# Tuning a minibinder against a DUF5329 protein

The target is a DUF5329 domain-containing protein from Alteromonadales.

Target sequence: MKHRLWILVSALFALSPLAYGSEIDKETKQEIQHLLDYVGESGCKYERNGDFHQGEEAVEHIQKKYDYFVDDIETTEDFIAKSATQSLISKKKYMIHCPQQDAVPSGDWLLEELDRYREQQSSQTQ

Starting binder sequence: QEERERKLREFMEKVEEEFRRRGVESKRSITLLFNAIKEEFLKYGSEEQFYKFKEKMIEEFVQ

A model of the two together, with the target as the first chain:
């Protein structure tokens, strides 16, 4: 009885086409992950429609919106605007409450951190 | 109570408008949207109403 050996060539060494063909670029992905970590680790409260969240709970909601909008997100600014700035349906702005500071719109808060992150990354590569 | 029900109905209408605007045709897109709006929906409606509404949208928009 002949066994035909199928030569399965896993040409995944160079690049994984499925992963790269469906993902935003590496730098943008790293920036988004930094912002998610920043939200989760900040010690600030994320206010949505009058309720307060922090830590993993705050990150989880932003991630749910990111998953919904992922095909429309090409830049980190797109991520902030579509996933972390305002309620999808009511358009009410999310607010960030840090200890001993006035509340600020989450979009502005995240853009400020993005600027700091980019400056830090530029310094590291220089 | 009656104001809450009116707000729920307005919220549901806006969700349907989002589906039409986006051209939603897949169960995946509906599931992802409903995951993203569940917290806000529950300020106005019950979990039972939430899942009934989700099922209705799947039936209306999924081909």
């Amino acid at each position: 009885m002949k066994h035909r050996l199928w030569i399965l060539v896993s040409a995944l060494f160079a690049l994984s086409p499925l992963a790269y063909g469906s993902e935003i670029d590496k730098e943008t992905k790293q920036e988004i992950q930094h912002l998610l970590d920043y939200v989760g680790e900040s010690g600030c409260k994320y206010e949505r429609n009058g309720d307060f969240h922090q830590g993993e709970e705050a990150v989880e909601h932003i991630q749910k919106k990111y998953d919904y909008f992922v095909d429309d997100i090409e830049t980190t600014e797109d991520f902030i605007a579509k996933s972390a700035t305002q309620s999808l349906i009511s358009k009410k702005k999310y607010m960030i409450h840090c200890p001993q500071q006035d509340a600020v719109p989450s979009g502005d808060w995240l853009l400020e951190e993005l600027d700091r992150y980019r400056e830090q990354q530029s310094s590291q590569t220089q | 109570q009656e104001e809450r029900e009116r707000k729920l109905r307005e919220f549901m209408e806006k969700v349907e408008e989002e589906f039409r605007r986006r051209g939603v045709e897949s169960k995946r897109s509906i599931t992802l949207l409903f995951n993203a709006i569940k917290e806000e929906f529950l300020k106005y409606g019950s979990e039972e109403q939430f899942y009934k509404f989700k099922e209705k949208m799947i039936e209306e928009f999924v081909q």

Every structure described here, and every gain, loss or lack of change in binding, is computed rather than measured.

## Trial 1: K14D and R22Y

Introducing K14D and R22Y into the starting binder, the first template, is predicted to impair binding severely. Binder Lys14 originally rests against target Ile89, while binder Arg22 lies along target Tyr68 and Phe69 and forms a salt bridge with Asp72. The variant cannot be placed reliably, perhaps because aspartate lacks lysine's long nonpolar stem and tyrosine lacks arginine's charge. Neither mutation is kept.

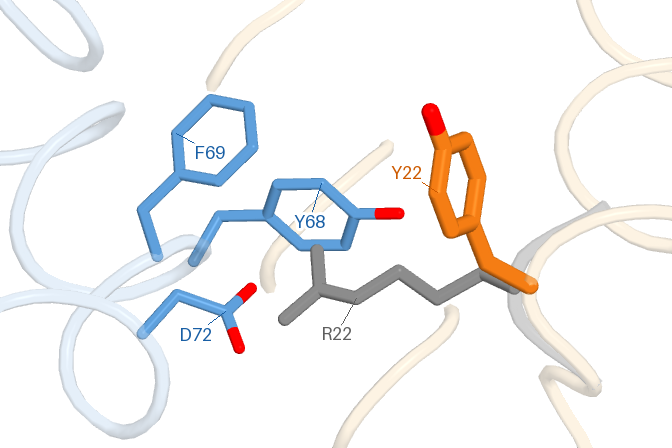
R22Y is overlaid on the template's pose, with the old side chain in gray, the new one in orange, and target Tyr68, Phe69 and Asp72 in blue. Throughout, dashed lines are the polar contacts of just the one model drawn; some don't hold up in repeat predictions, and the text doesn't count them.

## Trial 2: V24L and K43I

With V24L and K43I, predicted binding is much stronger. In the binder's loop, Val24 only grazes target Tyr68, whereas the longer leucine settles against it. On the binder's second helix, Ile43 still leans on target Asn49, giving up lysine's hydrogen bond to that residue's backbone and its salt bridge with target Asp51.

Elsewhere, binder Ile37 now meets target Leu88 and Ile89. Binder Glu39 gains contact with target His61 and escapes the like charge of Glu57, although the binder loses hydrogen bonds to target His53 and His61. Better packing plausibly outweighs the polar losses. This variant becomes the template.

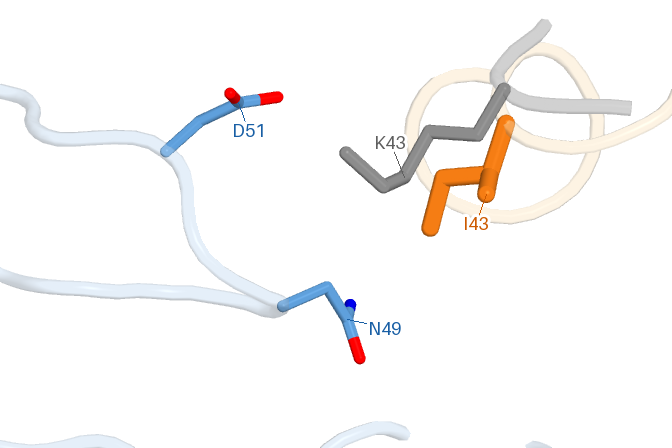
K43I is shown beside target Asn49 and Asp51.

## Trial 3: R22E and N35D

R22E and N35D are predicted to destabilize the complex greatly. Binder Arg22 engages target Tyr68, Phe69 and Asp72, but glutamate holds none of them, plausibly because Asp72 repels it. Binder residue 35 only skims target Lys64 in either form. The pose also shifts: despite some new packing, binder Lys14 and Val15 leave target Ile89, and binder Glu18 loses its hydrogen bond to target Tyr68. The template stands.

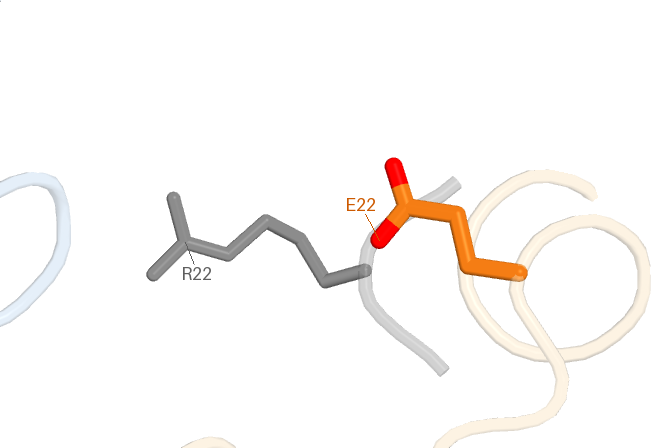
R22E is shown with the template overlaid on the new pose and no target residue near enough to draw.

## Trial 4: I37Q and I43L

Predicted binding is far weaker with I37Q and I43L. In the template, Ile37 sits against target Leu88 and Ile89, and binder Ile43 against target Asn49. The variant has no dependable pose. Glutamine may be too polar for those greasy neighbors, and leucine's different branching may fit less well. Both mutations are dropped.

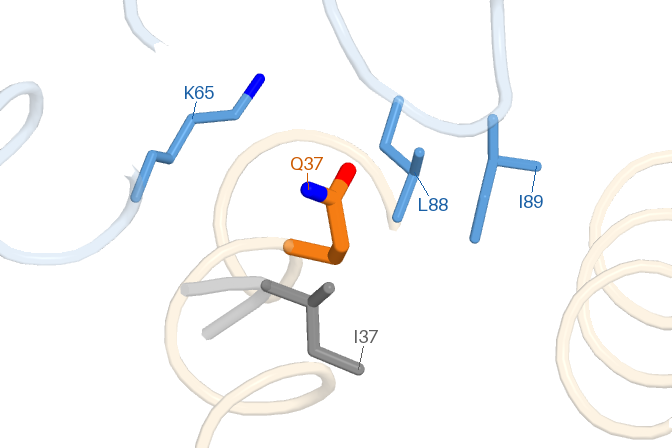
I37Q appears with target Lys65, Leu88 and Ile89.

## Trial 5: L24V and E40V

The pair L24V and E40V is predicted to impair binding sharply, and is not retained. Binder Glu40 nestles against target Ser87 and Ile89, hydrogen bonding to the backbone of Ile89 and Ser90 and to the Ser90 side chain. A valine side chain cannot make these bonds. The other mutation shortens binder Leu24 beside target Tyr68. The variant's position is unresolved, and since the starting binder docks with Val24, suspicion falls mainly on E40V.

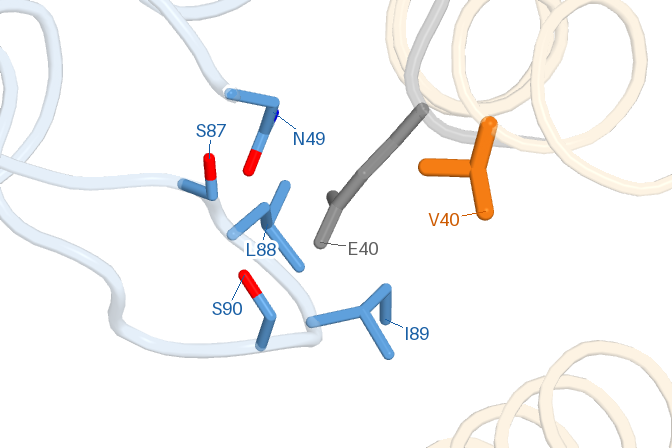
E40V is overlaid on the template's pose near target Asn49 and Ser87 through Ser90.

## Trial 6: V15M and S29T

Combining V15M with S29T makes predicted binding much weaker. Binder Val15 touches target Ile89, and binder Ser29 lies at the edge of target Tyr68. Both replacements add bulk, so crowding is possible, but there is no trustworthy model of the new complex to confirm it. The template is unchanged.

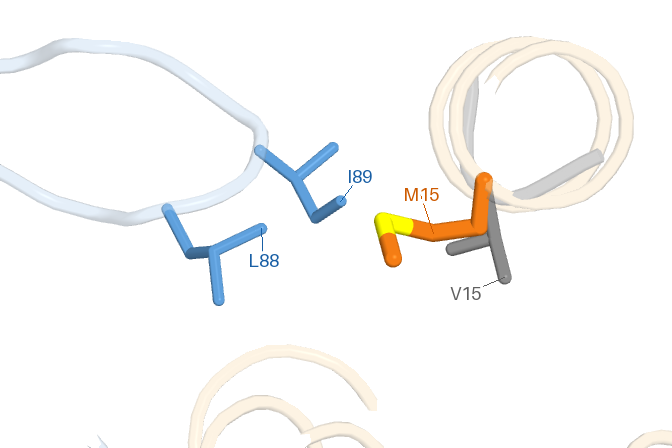
V15M is placed on the template's pose beside target Leu88 and Ile89.

## Trial 7: V15L and I37R

V15L and I37R are predicted to destabilize the complex severely, and are discarded. Binder Val15 and Ile37 converge on target Ile89 from different helices, with Ile37 also reaching target Leu88. No clear binding mode emerges for the variant. A larger leucine and a long, charged arginine may be hard to accommodate around this hydrophobic patch.

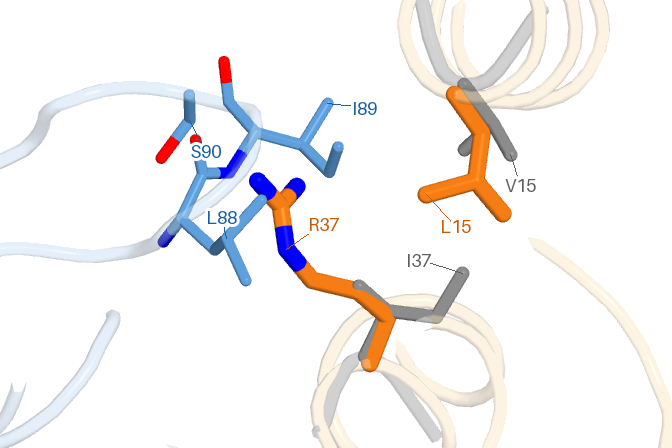
I37R and V15L are overlaid on the template's pose with target Leu88, Ile89 and Ser90.

## Trial 8: E18V and E39L

After E18V and E39L, predicted binding is far weaker. Binder Glu18 hydrogen bonds to target Tyr68 and lies against Leu88, while binder Glu39 pairs with target Arg48 and touches His61. The new contacts are uncertain, but nonpolar side chains can supply neither the hydrogen bond nor the salt bridge, which may explain the loss. Both glutamates stay.

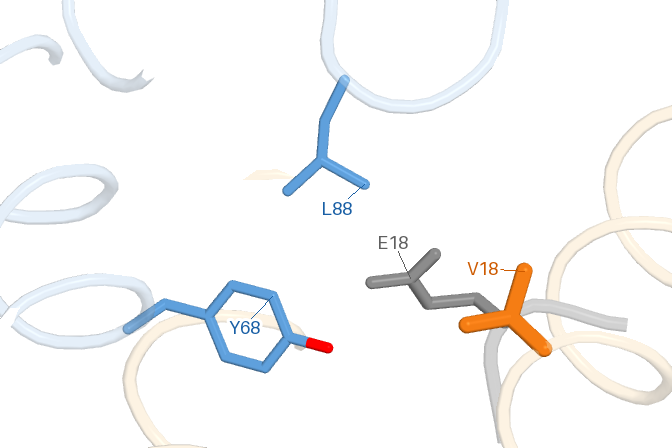
E18V is set on the template's pose next to target Tyr68 and Leu88.

## Trial 9: F11S and E18L

F11S together with E18L is predicted to impair binding greatly, so the template stays. Serine removes the ring that binder Phe11 presents to target Ile89, and leucine removes the carboxylate linking binder Glu18 to target Tyr68. Either loss could account for the variant's lack of a well-defined pose.

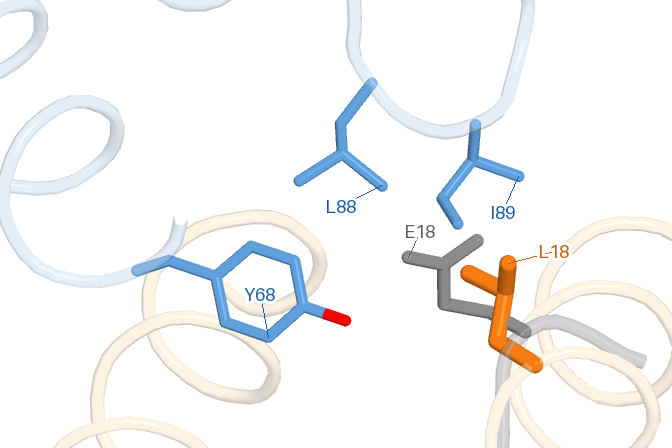
E18L is overlaid on the template's pose among target Tyr68, Leu88 and Ile89.

## Trial 10: E13R and K52E

E13R and K52E are predicted to improve binding. Neither binder position, on the first and third helices respectively, makes lasting contact with the target before or after mutation. Binder Leu24 actually eases away from target Tyr68, and binder Leu33 from target Leu88, so the contacts do not explain the gain. Both mutations join the template.

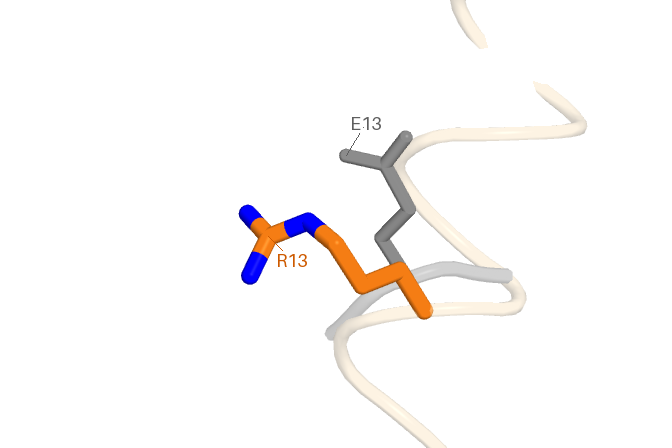
E13R is shown with no target residue close enough to draw.

## Trial 11: F11R and E40I

With F11R and E40I, the complex is predicted to be far less stable, and neither is kept. Arginine puts a charge where binder Phe11 meets target Ile89. Isoleucine cannot reproduce the hydrogen bonds from binder Glu40 to the target's Leu88, Ile89 and Ser90 backbone. Although the variant's placement is unreliable, both mutations appear to offer this loop mismatched chemistry.

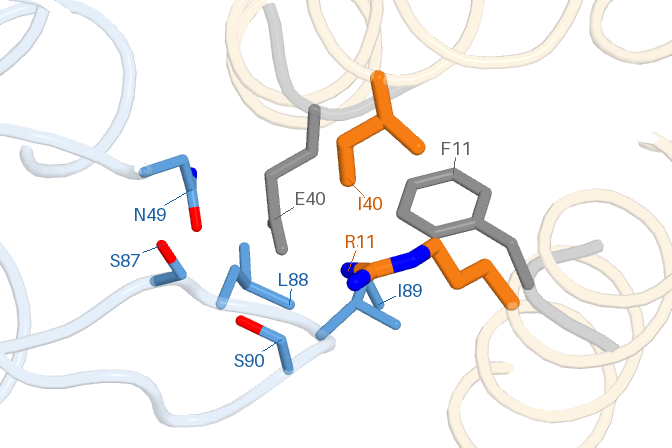
E40I and F11R are placed on the template's pose near target Asn49 and Ser87 through Ser90.

## Trial 12: E25S and I43N

Predicted binding becomes much weaker with E25S and I43N. Binder loop residue 25 has no persistent target partner in either form. Binder Ile43 rests on target Asn49, whereas asparagine merely brushes Asn49 and Asp51. Binder Leu33 regains target Leu88, but binder Glu40 loses its packing against target Ser87 and Ile89 and its bond to the Leu88 backbone. Ile43 may therefore help seat this part of the helix. The template is retained.

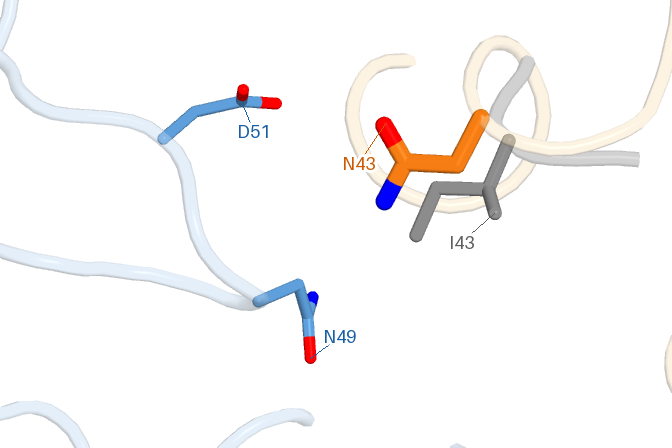
I43N appears beside target Asn49 and Asp51.

## Trial 13: K14W and L24I

K14W and L24I are predicted to destabilize the complex strongly, and are set aside. Binder Lys14 flanks target Ile89, while binder Leu24 lightly touches target Tyr68. The variant gives no credible pose. Tryptophan may be too bulky, or isoleucine's branch near the backbone may disturb the binder's loop.

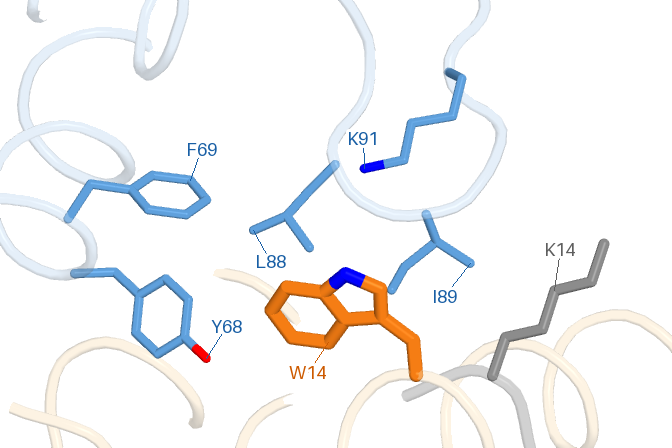
K14W is overlaid on the template's pose with target Tyr68, Phe69, Leu88, Ile89 and Lys91.

## Trial 14: F11G and E39D

Making F11G and E39D is predicted to impair binding severely. Glycine removes the side chain that binder Phe11 lays against target Ile89 and may loosen the first helix. Aspartate keeps the charge of binder Glu39 but has less reach toward target Arg48 and His61. The new arrangement is too uncertain to interpret, and the template stands.

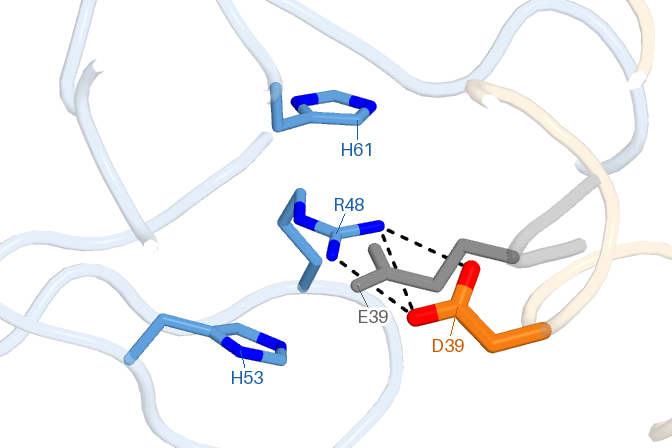
E39D is shown with target Arg48, His53 and His61.

## Trial 15: F19L and E39D

F19L with E39D leaves predicted binding about the same. Binder Asp39 preserves the salt bridge with target Arg48 but loses contact with His61, and binder Leu19 gives up phenylalanine's faint contact with target Tyr68. Binder Leu24 and Leu33 regain target Tyr68 and Leu88 respectively, while binder Arg22 loses its hydrogen bond to the Tyr68 backbone.

Aspartate is tolerated here, which suggests that F11G drives the loss in trial 14, though F19L could be masking a cost. The template does not change.

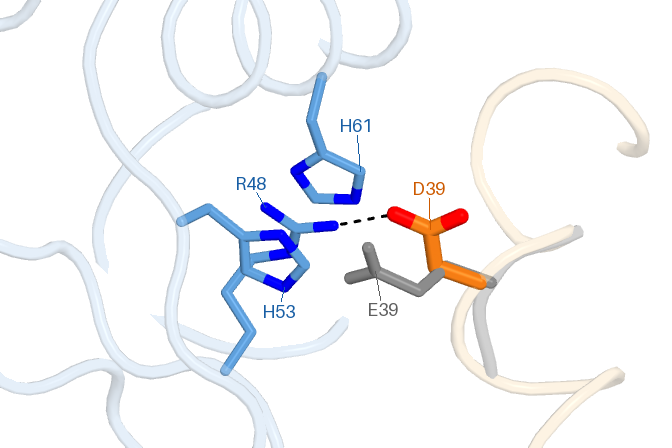
E39D is seen alongside target Arg48, His53 and His61.

## Trial 16: I37R and E40F

Predicted binding is far weaker after I37R and E40F, so both are dropped. Binder Ile37 covers the side chains of target Leu88 and Ile89, while binder Glu40 bonds to their backbone. The variant cannot be positioned with confidence, plausibly because it brings charge to the nonpolar surface and a bulky ring to the polar site.

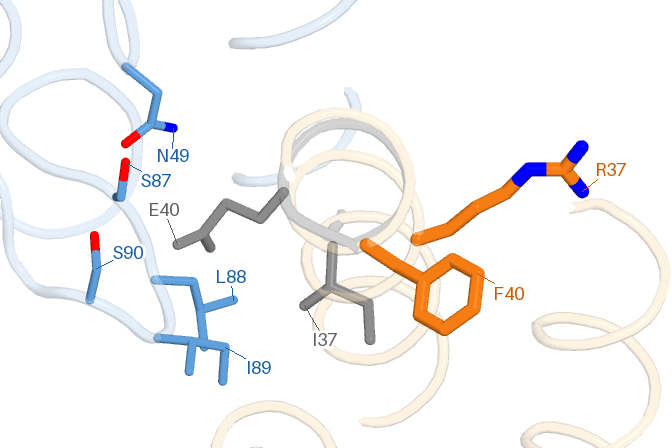
E40F and I37R are set on the template's pose near target Asn49 and Ser87 through Ser90.

## Trial 17: N35H and E40Q

N35H and E40Q are predicted to destabilize the complex greatly. Histidine enlarges binder Asn35, which in this template lies against target Lys64. Glutamine nearly matches binder Glu40 in shape but is neutral, hinting that the target loop around Ser90 prefers a charged hydrogen bond acceptor. With the pose undetermined, however, histidine could also be responsible. Neither is carried forward.

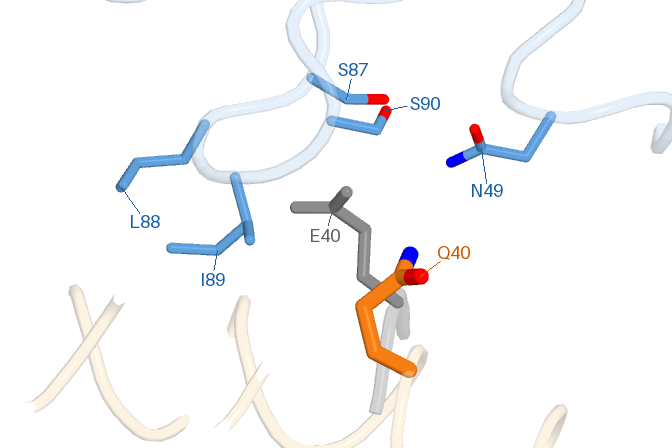
E40Q is overlaid on the template's pose beside target Asn49 and Ser87 through Ser90.

## Trial 18: F11Y and E40P

The combination of F11Y and E40P is predicted to impair binding sharply. Tyrosine adds a hydroxyl to binder Phe11 near nonpolar target Ile89. Proline removes the carboxylate with which binder Glu40 holds the target loop, and may distort the second helix. No convincing complex results, and the template remains.

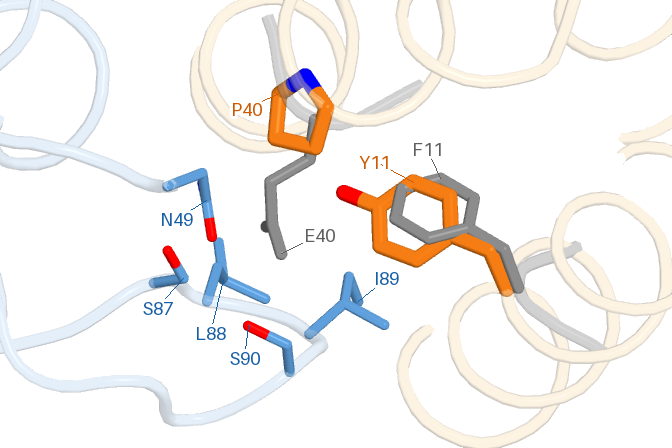
E40P and F11Y are placed on the template's pose with target Asn49 and Ser87 through Ser90.

## Trial 19: F19I and R21S

F19I and R21S are predicted to stabilize the complex. Binder Phe19 only skims target Tyr68, binder Arg21 has no regular target partner, and neither replacement makes sustained contact. Binder Leu24 and Leu33 regain target Tyr68 and Leu88 respectively, while binder Arg22 loses its bond to the Tyr68 backbone. The same shifts accompany the neutral result in trial 15, so they alone do not explain the gain. Both mutations enter the template.

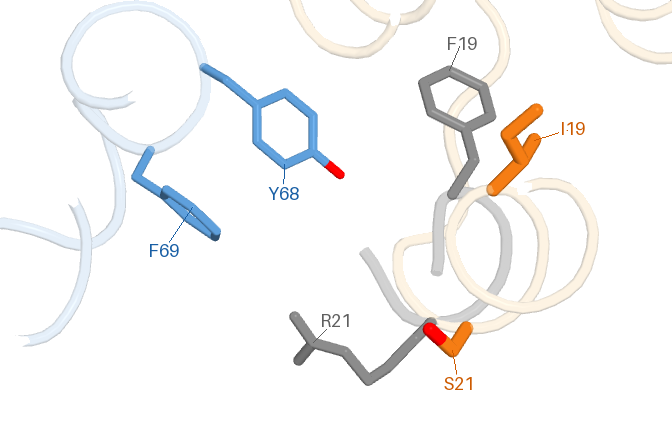
F19I and R21S are shown with target Tyr68 and Phe69.

## The resulting design and what the target favors

The best design carries E13R, F19I, R21S, V24L, K43I and K52E. Its predicted binding is much stronger than the starting binder's, and its interface is modelled with confidence.

Final binder sequence: QEERERKLREFMRKVEEEIRSRGLESKRSITLLFNAIKEEFLIYGSEEQFYEFKEKMIEEFVQ

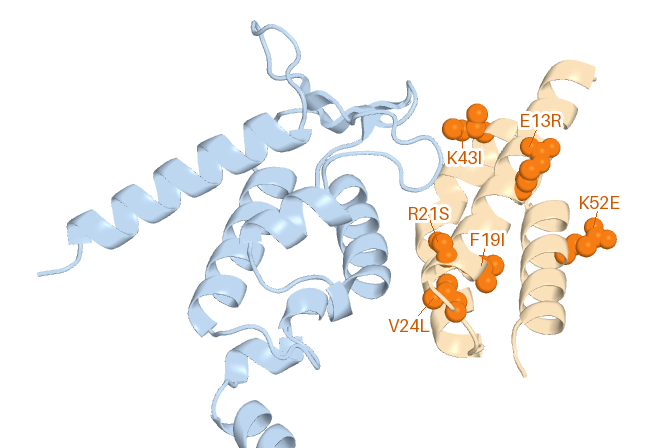
The whole final complex shows the target in pale blue and the binder in pale orange, with side chains that differ from the start as orange spheres.

The predictions favor a nonpolar cradle for target Leu88 and Ile89, built from binder Phe11, Val15, Leu33, Ile37 and the stem of Lys14. They also favor glutamate at binder position 40, hydrogen bonded to that same loop's backbone and to target Ser90. Every variant replacing it has far weaker predicted binding.

Along the target's helix, Tyr68 is surrounded by binder Leu24, Leu32 and Leu33 and hydrogen bonded to binder Glu18. Binder Arg22 supplies both length and positive charge, covering target Tyr68 and Phe69 while pairing with Asp72, and the small binder Ala36 fits against target Lys65. Farther along, the models favor an acidic binder residue 39 opposite target Arg48 and isoleucine at binder position 43 against target Asn49.

Because the mutations come in pairs, preferences at single positions remain inferences. With that caution, the predictions argue against adding charge or bulk to the cradle, hollowing it out, removing the carboxylates at binder positions 18, 39 and 40, or replacing Arg22. They favor keeping those anchors while varying the rim of the interface and positions outside it.